The target is a GCN5-related N-acetyltransferase from Cyanobacteriota.

Target sequence: MTEWLEGYRLDRGSGGTKERDRLLDFMQQTYAELFPGGEFSYLENAIARFFSPETPLWWVQKSDETHWNPVAGLWLGSAIDQGTGARQAHILLLYVMPDHRRKGIGEALVRYAETWAKSRGDRQIGLQVFETNLPALGLYRTLGYETQSRWMTKSIDPAE

Starting binder: MDRERLRELKKLALEALDRKDEEAGLNYFKQMFVLVKADGGKDDEGYEIFKSAYKEAIEKIDNPRLGMMMVQMVGMISQMRR

Folding the sequences together gives this model.
Amino acid sequence: MTEWLEGYRLDRGSGGTKERDRLLDFMQQTYAELFPGGEFSYLENAIARFFSPETPLWWVQKSDETHWNPVAGLWLGSAIDQGTGARQAHILLLYVMPDHRRKGIGEALVRYAETWAKSRGDRQIGLQVFETNLPALGLYRTLGYETQSRWMTKSIDPAE
Amino acid sequence: MDRERLRELKKLALEALDRKDEEAGLNYFKQMFVLVKADGGKDDEGYEIFKSAYKEAIEKIDNPRLGMMMVQMVGMISQMRR
Repeated sequence: MTEWLEGYRLDRGSGGTKERDRLLDFMQQTYAELFPGGEFSYLENAIARFFSPETPLWWVQKSDETHWNPVAGLWLGSAIDQGTGARQAHILLLYVMPDHRRKGIGEALVRYAETWAKSRGDRQIGLQVFETNLPALGLYRTLGYETQSRWMTKSIDPAE
Repeated sequence: MDRERLRELKKLALEALDRKDEEAGLNYFKQMFVLVKADGGKDDEGYEIFKSAYKEAIEKIDNPRLGMMMVQMVGMISQMRR
């Protein structure tokens, strides 16, 4: 496969050990941006549970890179739509390294995920994103995604 | 911190997951999250109960969407504790 976006290529992952390590690294960087100052040992448990051939990975590299050195990644899986019971595609992780942002990689990855979902017969694709992640919210809304639900909480003091 | 309630909720969550009721399991886990979040995760023992529930529950969940929701809840509490 040649360039799918100018200057970049997209490759499907083989599921090997170095890819698992890079996925963990990308998840850690994603969560460090969402939860500054937190610790991230709990991410390994999620990767150990869900990293499998049924949750494929794709990697973005610069076209001129001669070694495996991805700058973005897409981790996809499946979910069940609670309202309909239908299988849908689910974006488990989409990460673009900061130096490669604002170059169309994020949009291209989302459009690729939609093509993947359609090619296997899914009628929907979904994800979960924090309300405070304004850049991601903006990207998805531009691409036609609609909010399906919000989980809201309020801390309440014990009886005063 | 109502640690006994946390232990009870952990037991209920894991029992639900053992019978493959992933929505009930997640709902019990959410109740744990609300209790731990209420004091900013500052009770070390309460946080450890919550984290141990996560570690056991994630091994029992097949639906990655639900598993990732639990991951996000742990992330939020971890940040609050710093």

All structures and mutation effects described here come from computation, not from experiment.

## Variant 1

Ile58Phe + Met69Leu + Val71Asp is predicted to destabilize the complex severely, leaving no reliable binding mode. In the starting binder, our reference, Ile58 on helix 3 rests against target Ala46, Arg49 and Phe50. On helix 4, Met69 meets target Gln128, and Val71 sits against target Tyr31 and Tyr42. Putting a carboxylate between aromatic rings is plausibly costly, although the other mutations may contribute.

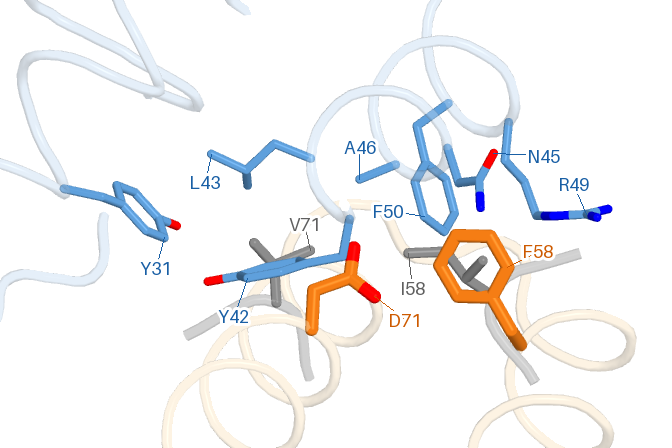
Ile58Phe and Val71Asp near target Tyr31, Tyr42, Arg49 and Phe50, with old side chains gray, new ones orange and target residues blue. In every panel, a dashed line is a polar contact in that particular model; some don't hold up in repeat predictions, and the text doesn't count them.

## Variant 2

Tyr54Asn + Arg65Asn + Met69Gln is also predicted to be strongly destabilizing. Tyr54, on binder helix 3, lies against target Tyr42 and Asn45 and hydrogen-bonds to the Tyr42 backbone, whereas the smaller Asn hardly reaches Tyr42. Gln69 likewise only grazes target Gln128. Asn65 gives up target Ala79 but hydrogen-bonds to His90, which apparently cannot make up for the lost packing.

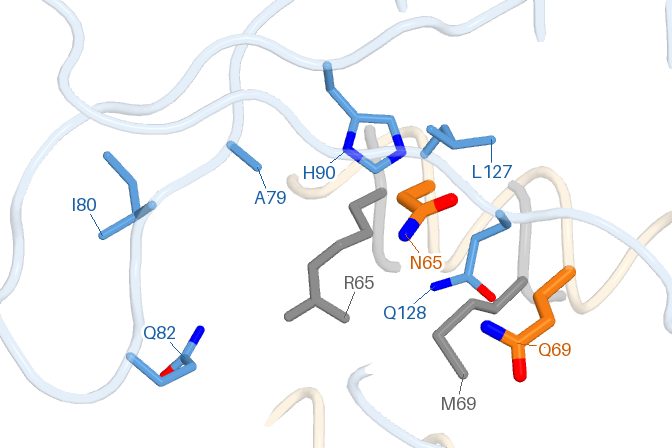
Arg65Asn and Met69Gln beside target Ala79, His90 and Gln128.

## Variant 3

Arg82Gln is predicted to stabilize the complex and becomes the reference. This C-terminal binder residue keeps its contact with target Gly37 but loses a hydrogen bond to the backbone of Pro36. The contacts do not explain the gain, though they suggest that this bond is dispensable.

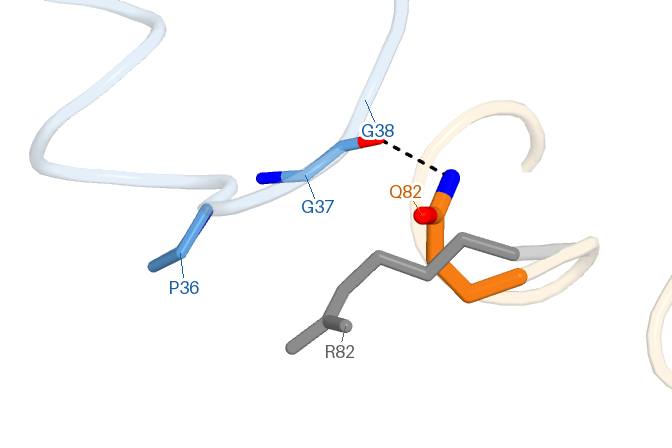
Arg82Gln next to target Pro36, Gly37 and Gly38.

## Variant 4

Gln72Met + Gln79Ser is predicted to stabilize the complex further, and both helix 4 mutations are carried forward. Met72 touches the same target rings as Gln did, Tyr31 and Phe130, but a nonpolar side chain probably suits them better. Gln79 simply leans on target Phe35 and Pro36, while Ser stays against Phe35 and hydrogen-bonds to the backbone of both. The backbone at binder Val71 and Gly75 also gains hydrogen bonds to target Tyr42. Either mutation could be responsible.

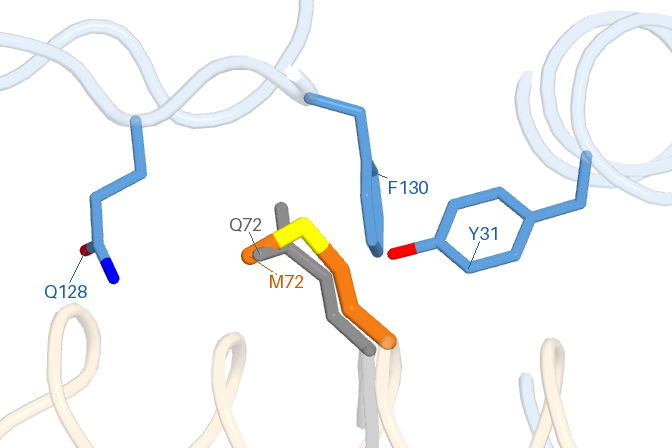
Gln72Met among target Tyr31, Gln128 and Phe130.

## Variant 5

With Ser79Asp, predicted stability is essentially unchanged, so Ser stays. Asp still touches target Phe35, and it trades the hydrogen bonds to the Phe35 and Pro36 backbone for one to Gly37. This target loop seems to accommodate either small polar side chain.

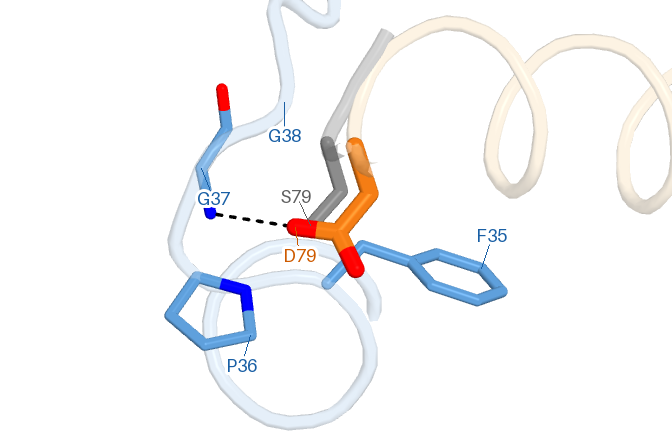
Ser79Asp along the target loop from Phe35 to Gly38.

## Variant 6

Glu59Asp + Gln82Lys is predicted to be neutral and is not kept. On binder helix 3, both Glu59 and Asp59 only brush target Arg49. At the binder's terminus, Lys makes fuller contact with target Gly37 than Gln does in the reference, to no apparent benefit. Since Lys is tolerated here, removing positive charge is a doubtful explanation for the earlier gain from Arg82Gln.

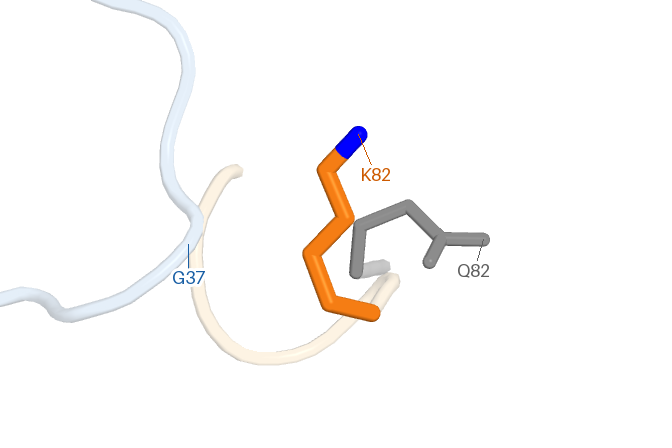
Gln82Lys beside target Gly37.

## Variant 7

Arg65Asn + Met72Val + Met76Leu, all on helix 4, is predicted to destabilize the complex. Asn65 keeps target His90 and Gln128, now hydrogen-bonding to the latter, but again loses Ala79. Val72 retains target Tyr31 and Phe130 and adds Phe35, while Leu76 meets Phe35 and Phe130 just as Met did. Flexible methionines may fit these rings better than branched residues, or the Ala79 contact may matter; this variant cannot separate the two.

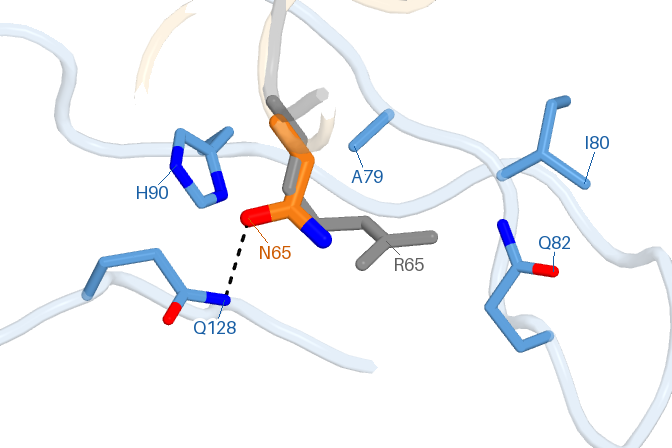
Arg65Asn near target Ala79, His90 and Gln128.

## Variant 8

Ile61Val leaves the predicted stability about where it was, and the reference stands. In the binder loop between helices 3 and 4, either residue touches target Phe50 and hydrogen-bonds to Arg49 through its own backbone. That bond needs no particular side chain, which may explain the tolerance.

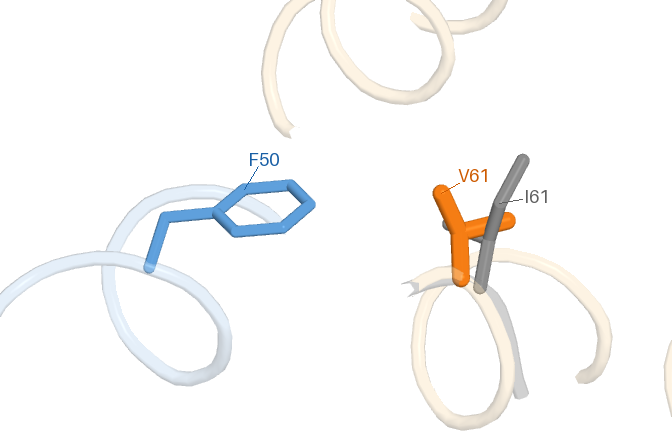
Ile61Val against target Phe50.

## Variant 9

Tyr54Phe has no appreciable predicted effect and is not adopted. Removing the hydroxyl eliminates the hydrogen bond to the backbone of target Tyr42, but the ring still lies against Tyr42 and Asn45. The hydroxyl therefore looks optional, and any cost of Tyr54Asn in variant 2 more likely comes from losing the ring.

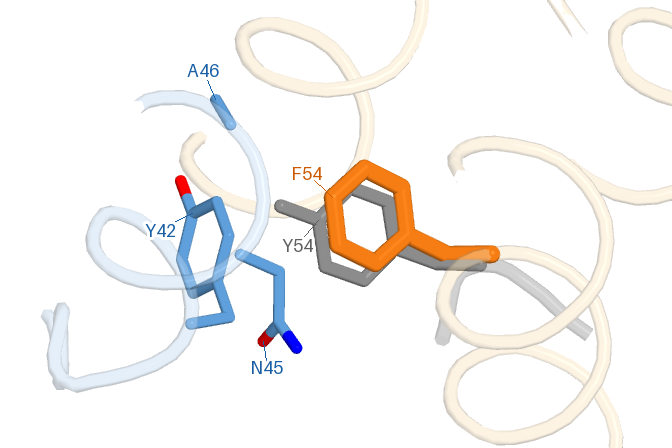
Tyr54Phe alongside target Tyr42, Asn45 and Ala46.

## Variant 10

For Asp62Ser + Pro64Ser, the prediction is a large destabilization. Asp62, in the binder loop, forms a salt bridge with target Arg49 that the neutral Ser cannot replace. Pro64 begins helix 4 and nestles against target Phe50 and Leu92, whereas Ser keeps only Phe50. The lost charge pair, the lost nonpolar contact and a more flexible backbone could all contribute.

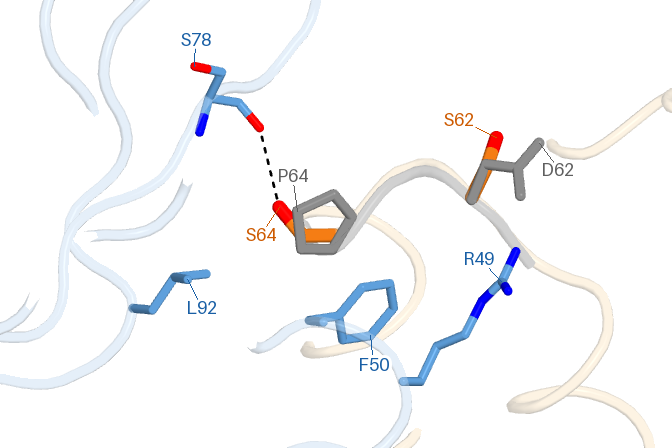
Asp62Ser and Pro64Ser near target Arg49, Phe50 and Leu92.

## Variant 11

Phe33Tyr + Lys37Glu + Asn63Tyr is predicted to destabilize the complex substantially. On binder helix 2, Tyr33 keeps the contact that Phe makes with target Trp151, and Glu37 hydrogen-bonds to target Ser155, which Lys scarcely reaches. In the binder loop, Asn63 has little contact with the target, while Tyr spreads over target Ser78, Ala79 and Ile80. These added contacts do not account for the outcome. Asn often caps the start of a helix, so its role may lie within the binder.

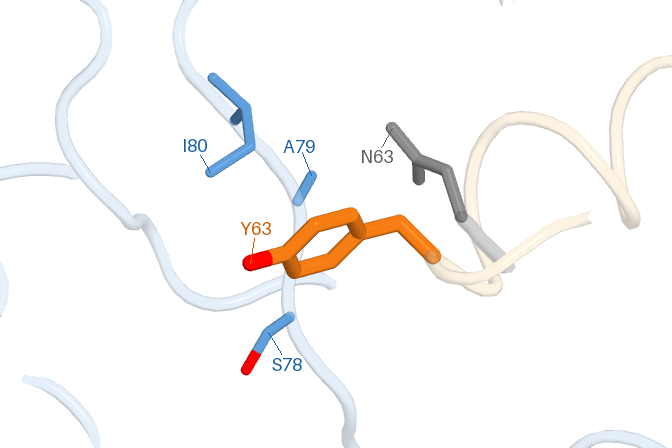
Asn63Tyr over target Ser78, Ala79 and Ile80.

## Variant 12

Lys30Trp + Tyr54Asp + Pro64Tyr is predicted to be heavily destabilizing. Trp30, on binder helix 2, keeps the contact of Lys with target Trp151 and adds Thr153. Asp54 still touches target Tyr42 but loses Asn45 and the hydrogen bond. Tyr64 retains target Phe50 and Leu92, reaches Trp75 and hydrogen-bonds to the Leu92 backbone. However, binder Arg65 comes away from target Ala79, and binder Val71 from target Tyr31. The extra bulk may displace helix 4, on top of any cost of removing the ring at position 54.

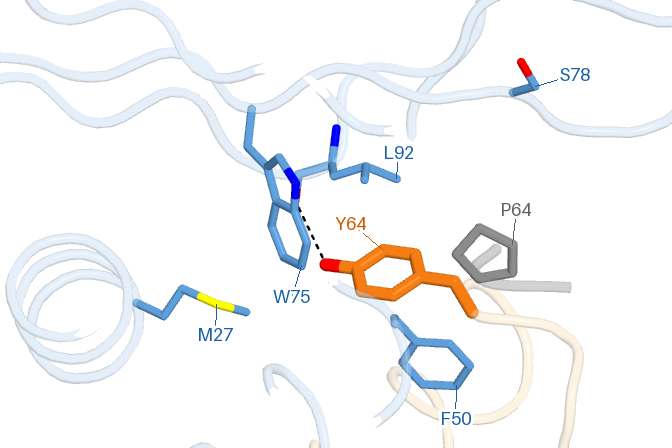
Pro64Tyr among target Phe50, Trp75 and Leu92.

## Variant 13

A large predicted destabilization also follows Lys30Arg + Asn63Ser + Ser78Ala. Arg30 meets target Trp151 as Lys does, and Ser63, like Asn, stays at the margin of target Phe50. The clearest local change is on binder helix 4, where Ala78 lacks the hydroxyl that bonds to the backbone of target Glu39. The binder's Val71 backbone also loses its bond to target Tyr42. These losses may matter, but the other two mutations cannot be excluded.

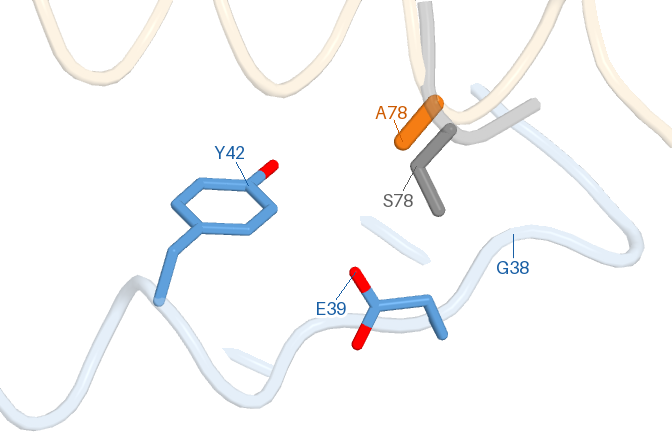
Binder Ser78Ala beside target Gly38, Glu39 and Tyr42.

## Variant 14

Gly67Asp + Val71Tyr + Gly75Arg is predicted to destabilize the complex so much that no credible arrangement emerges. In the reference, these helix 4 residues face the target: Gly67 skims Phe50, Val71 fits against Tyr31 and Tyr42, and the Gly75 backbone bonds to Tyr42. Each replacement is larger, so crowding is a reasonable guess, although there are no trustworthy new contacts to confirm it.

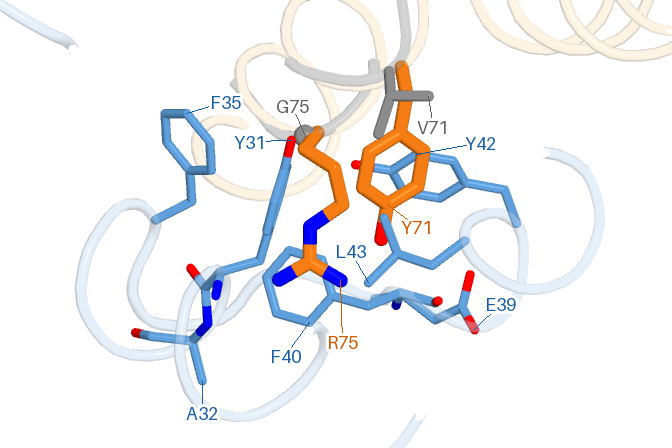
Val71Tyr and Gly75Arg laid onto the reference's pose, near target Tyr31, Phe35, Tyr42 and Leu43.

## Variant 15

Lys55Tyr + Ile61Met + Arg65Val is predicted to stabilize the complex, and all three mutations enter the reference. On binder helix 3, Lys55 hardly reaches target Asn45, while Tyr lies against both Tyr42 and Asn45, taking over the latter contact from binder Tyr54. Met61 keeps the backbone bond to target Arg49 but leaves Phe50. Val65 loses target Gln128 yet holds both Ala79 and His90, whereas Asn here lost Ala79 each time. The added aromatic packing is a plausible source of the gain, though no mutation is tested alone.

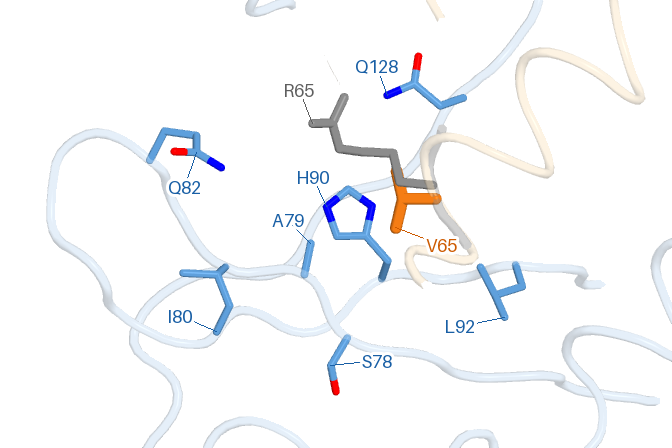
Arg65Val near target Ala79, His90 and Gln128.

## Variant 16

Lys30Arg + Asn63Glu is predicted to destabilize the complex sharply and is dropped. Little changes locally: Arg30 still meets target Trp151, and Glu63, like Asn, only skirts target Phe50 and Ser78. Farther away, binder Tyr54 loses target Tyr42 and binder Tyr55 loses target Asn45, while binder Ile58 and Glu59 pick up Tyr42. This suggests that helix 3 shifts, although the contacts do not show which mutation causes it.

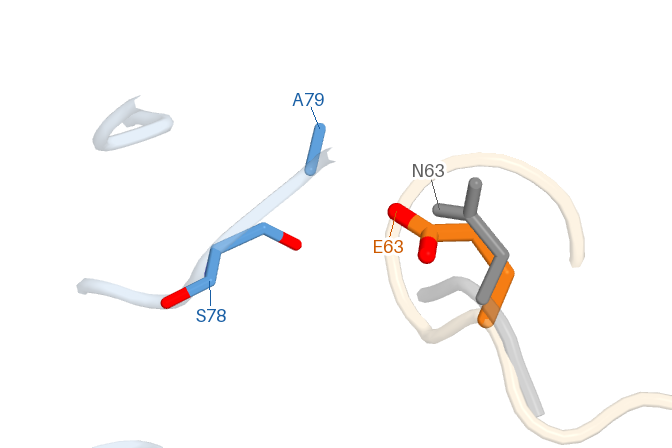
Asn63Glu near target Ser78 and Ala79.

## What the predictions favor

The best design is variant 15, which carries Lys55Tyr + Ile61Met + Arg65Val + Gln72Met + Gln79Ser + Arg82Gln. Its interface is modelled with confidence, and it is predicted to form a much more stable complex than the starting binder.

Final sequence: MDRERLRELKKLALEALDRKDEEAGLNYFKQMFVLVKADGGKDDEGYEIFKSAYYEAIEKMDNPVLGMMMVMMVGMISSMRQ

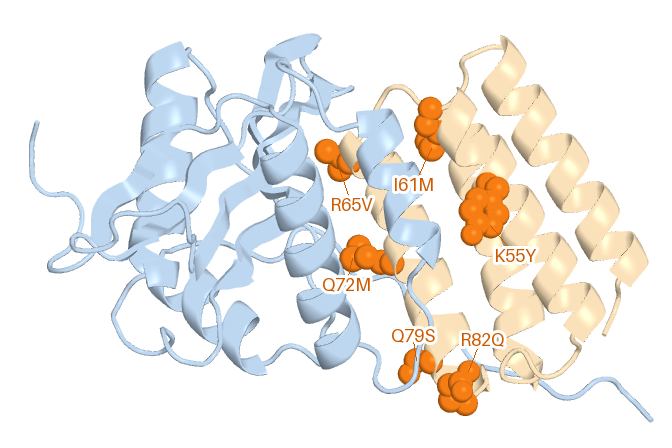
The whole final complex, with the target pale blue, the binder pale orange and side chains that differ from the start shown as orange spheres.

The predictions favor a largely nonpolar helix 4 against the target's Tyr31, Phe35, Tyr42 and Phe130, with compact Val71, flexible Met72 and Met76, and glycines at binder positions 67 and 75. At the start of that helix, Pro64 covers target Phe50 and Leu92, and Val65 covers Ala79 and His90. Helix 3 adds aromatic packing on target Tyr42 from positions 54 and 55, with Phe serving as well as Tyr at 54. Binder Lys30, Phe33 and Met73 meet target Trp151.

The polar contacts retained in the best design include binder Asp62 with target Arg49, binder Lys51 and Ser78 with target Glu39, and binder Ser79 with the Pro36 backbone. Binder positions 59, 61, 79 and 82 tolerate some substitution, although Gln is preferred to Arg at 82.

The predictions argue against charge or bulk at binder positions 67, 71 and 75, small polar residues at 54, and Asn at 65. Every variant replacing Lys30, Asp62, Asn63, Pro64 or Ser78 of the binder also fares much worse. These warnings all come from combined mutations, so they flag risky positions without assigning individual blame. Extra contacts alone are a poor guide here, since several variants gain them and still lose predicted stability.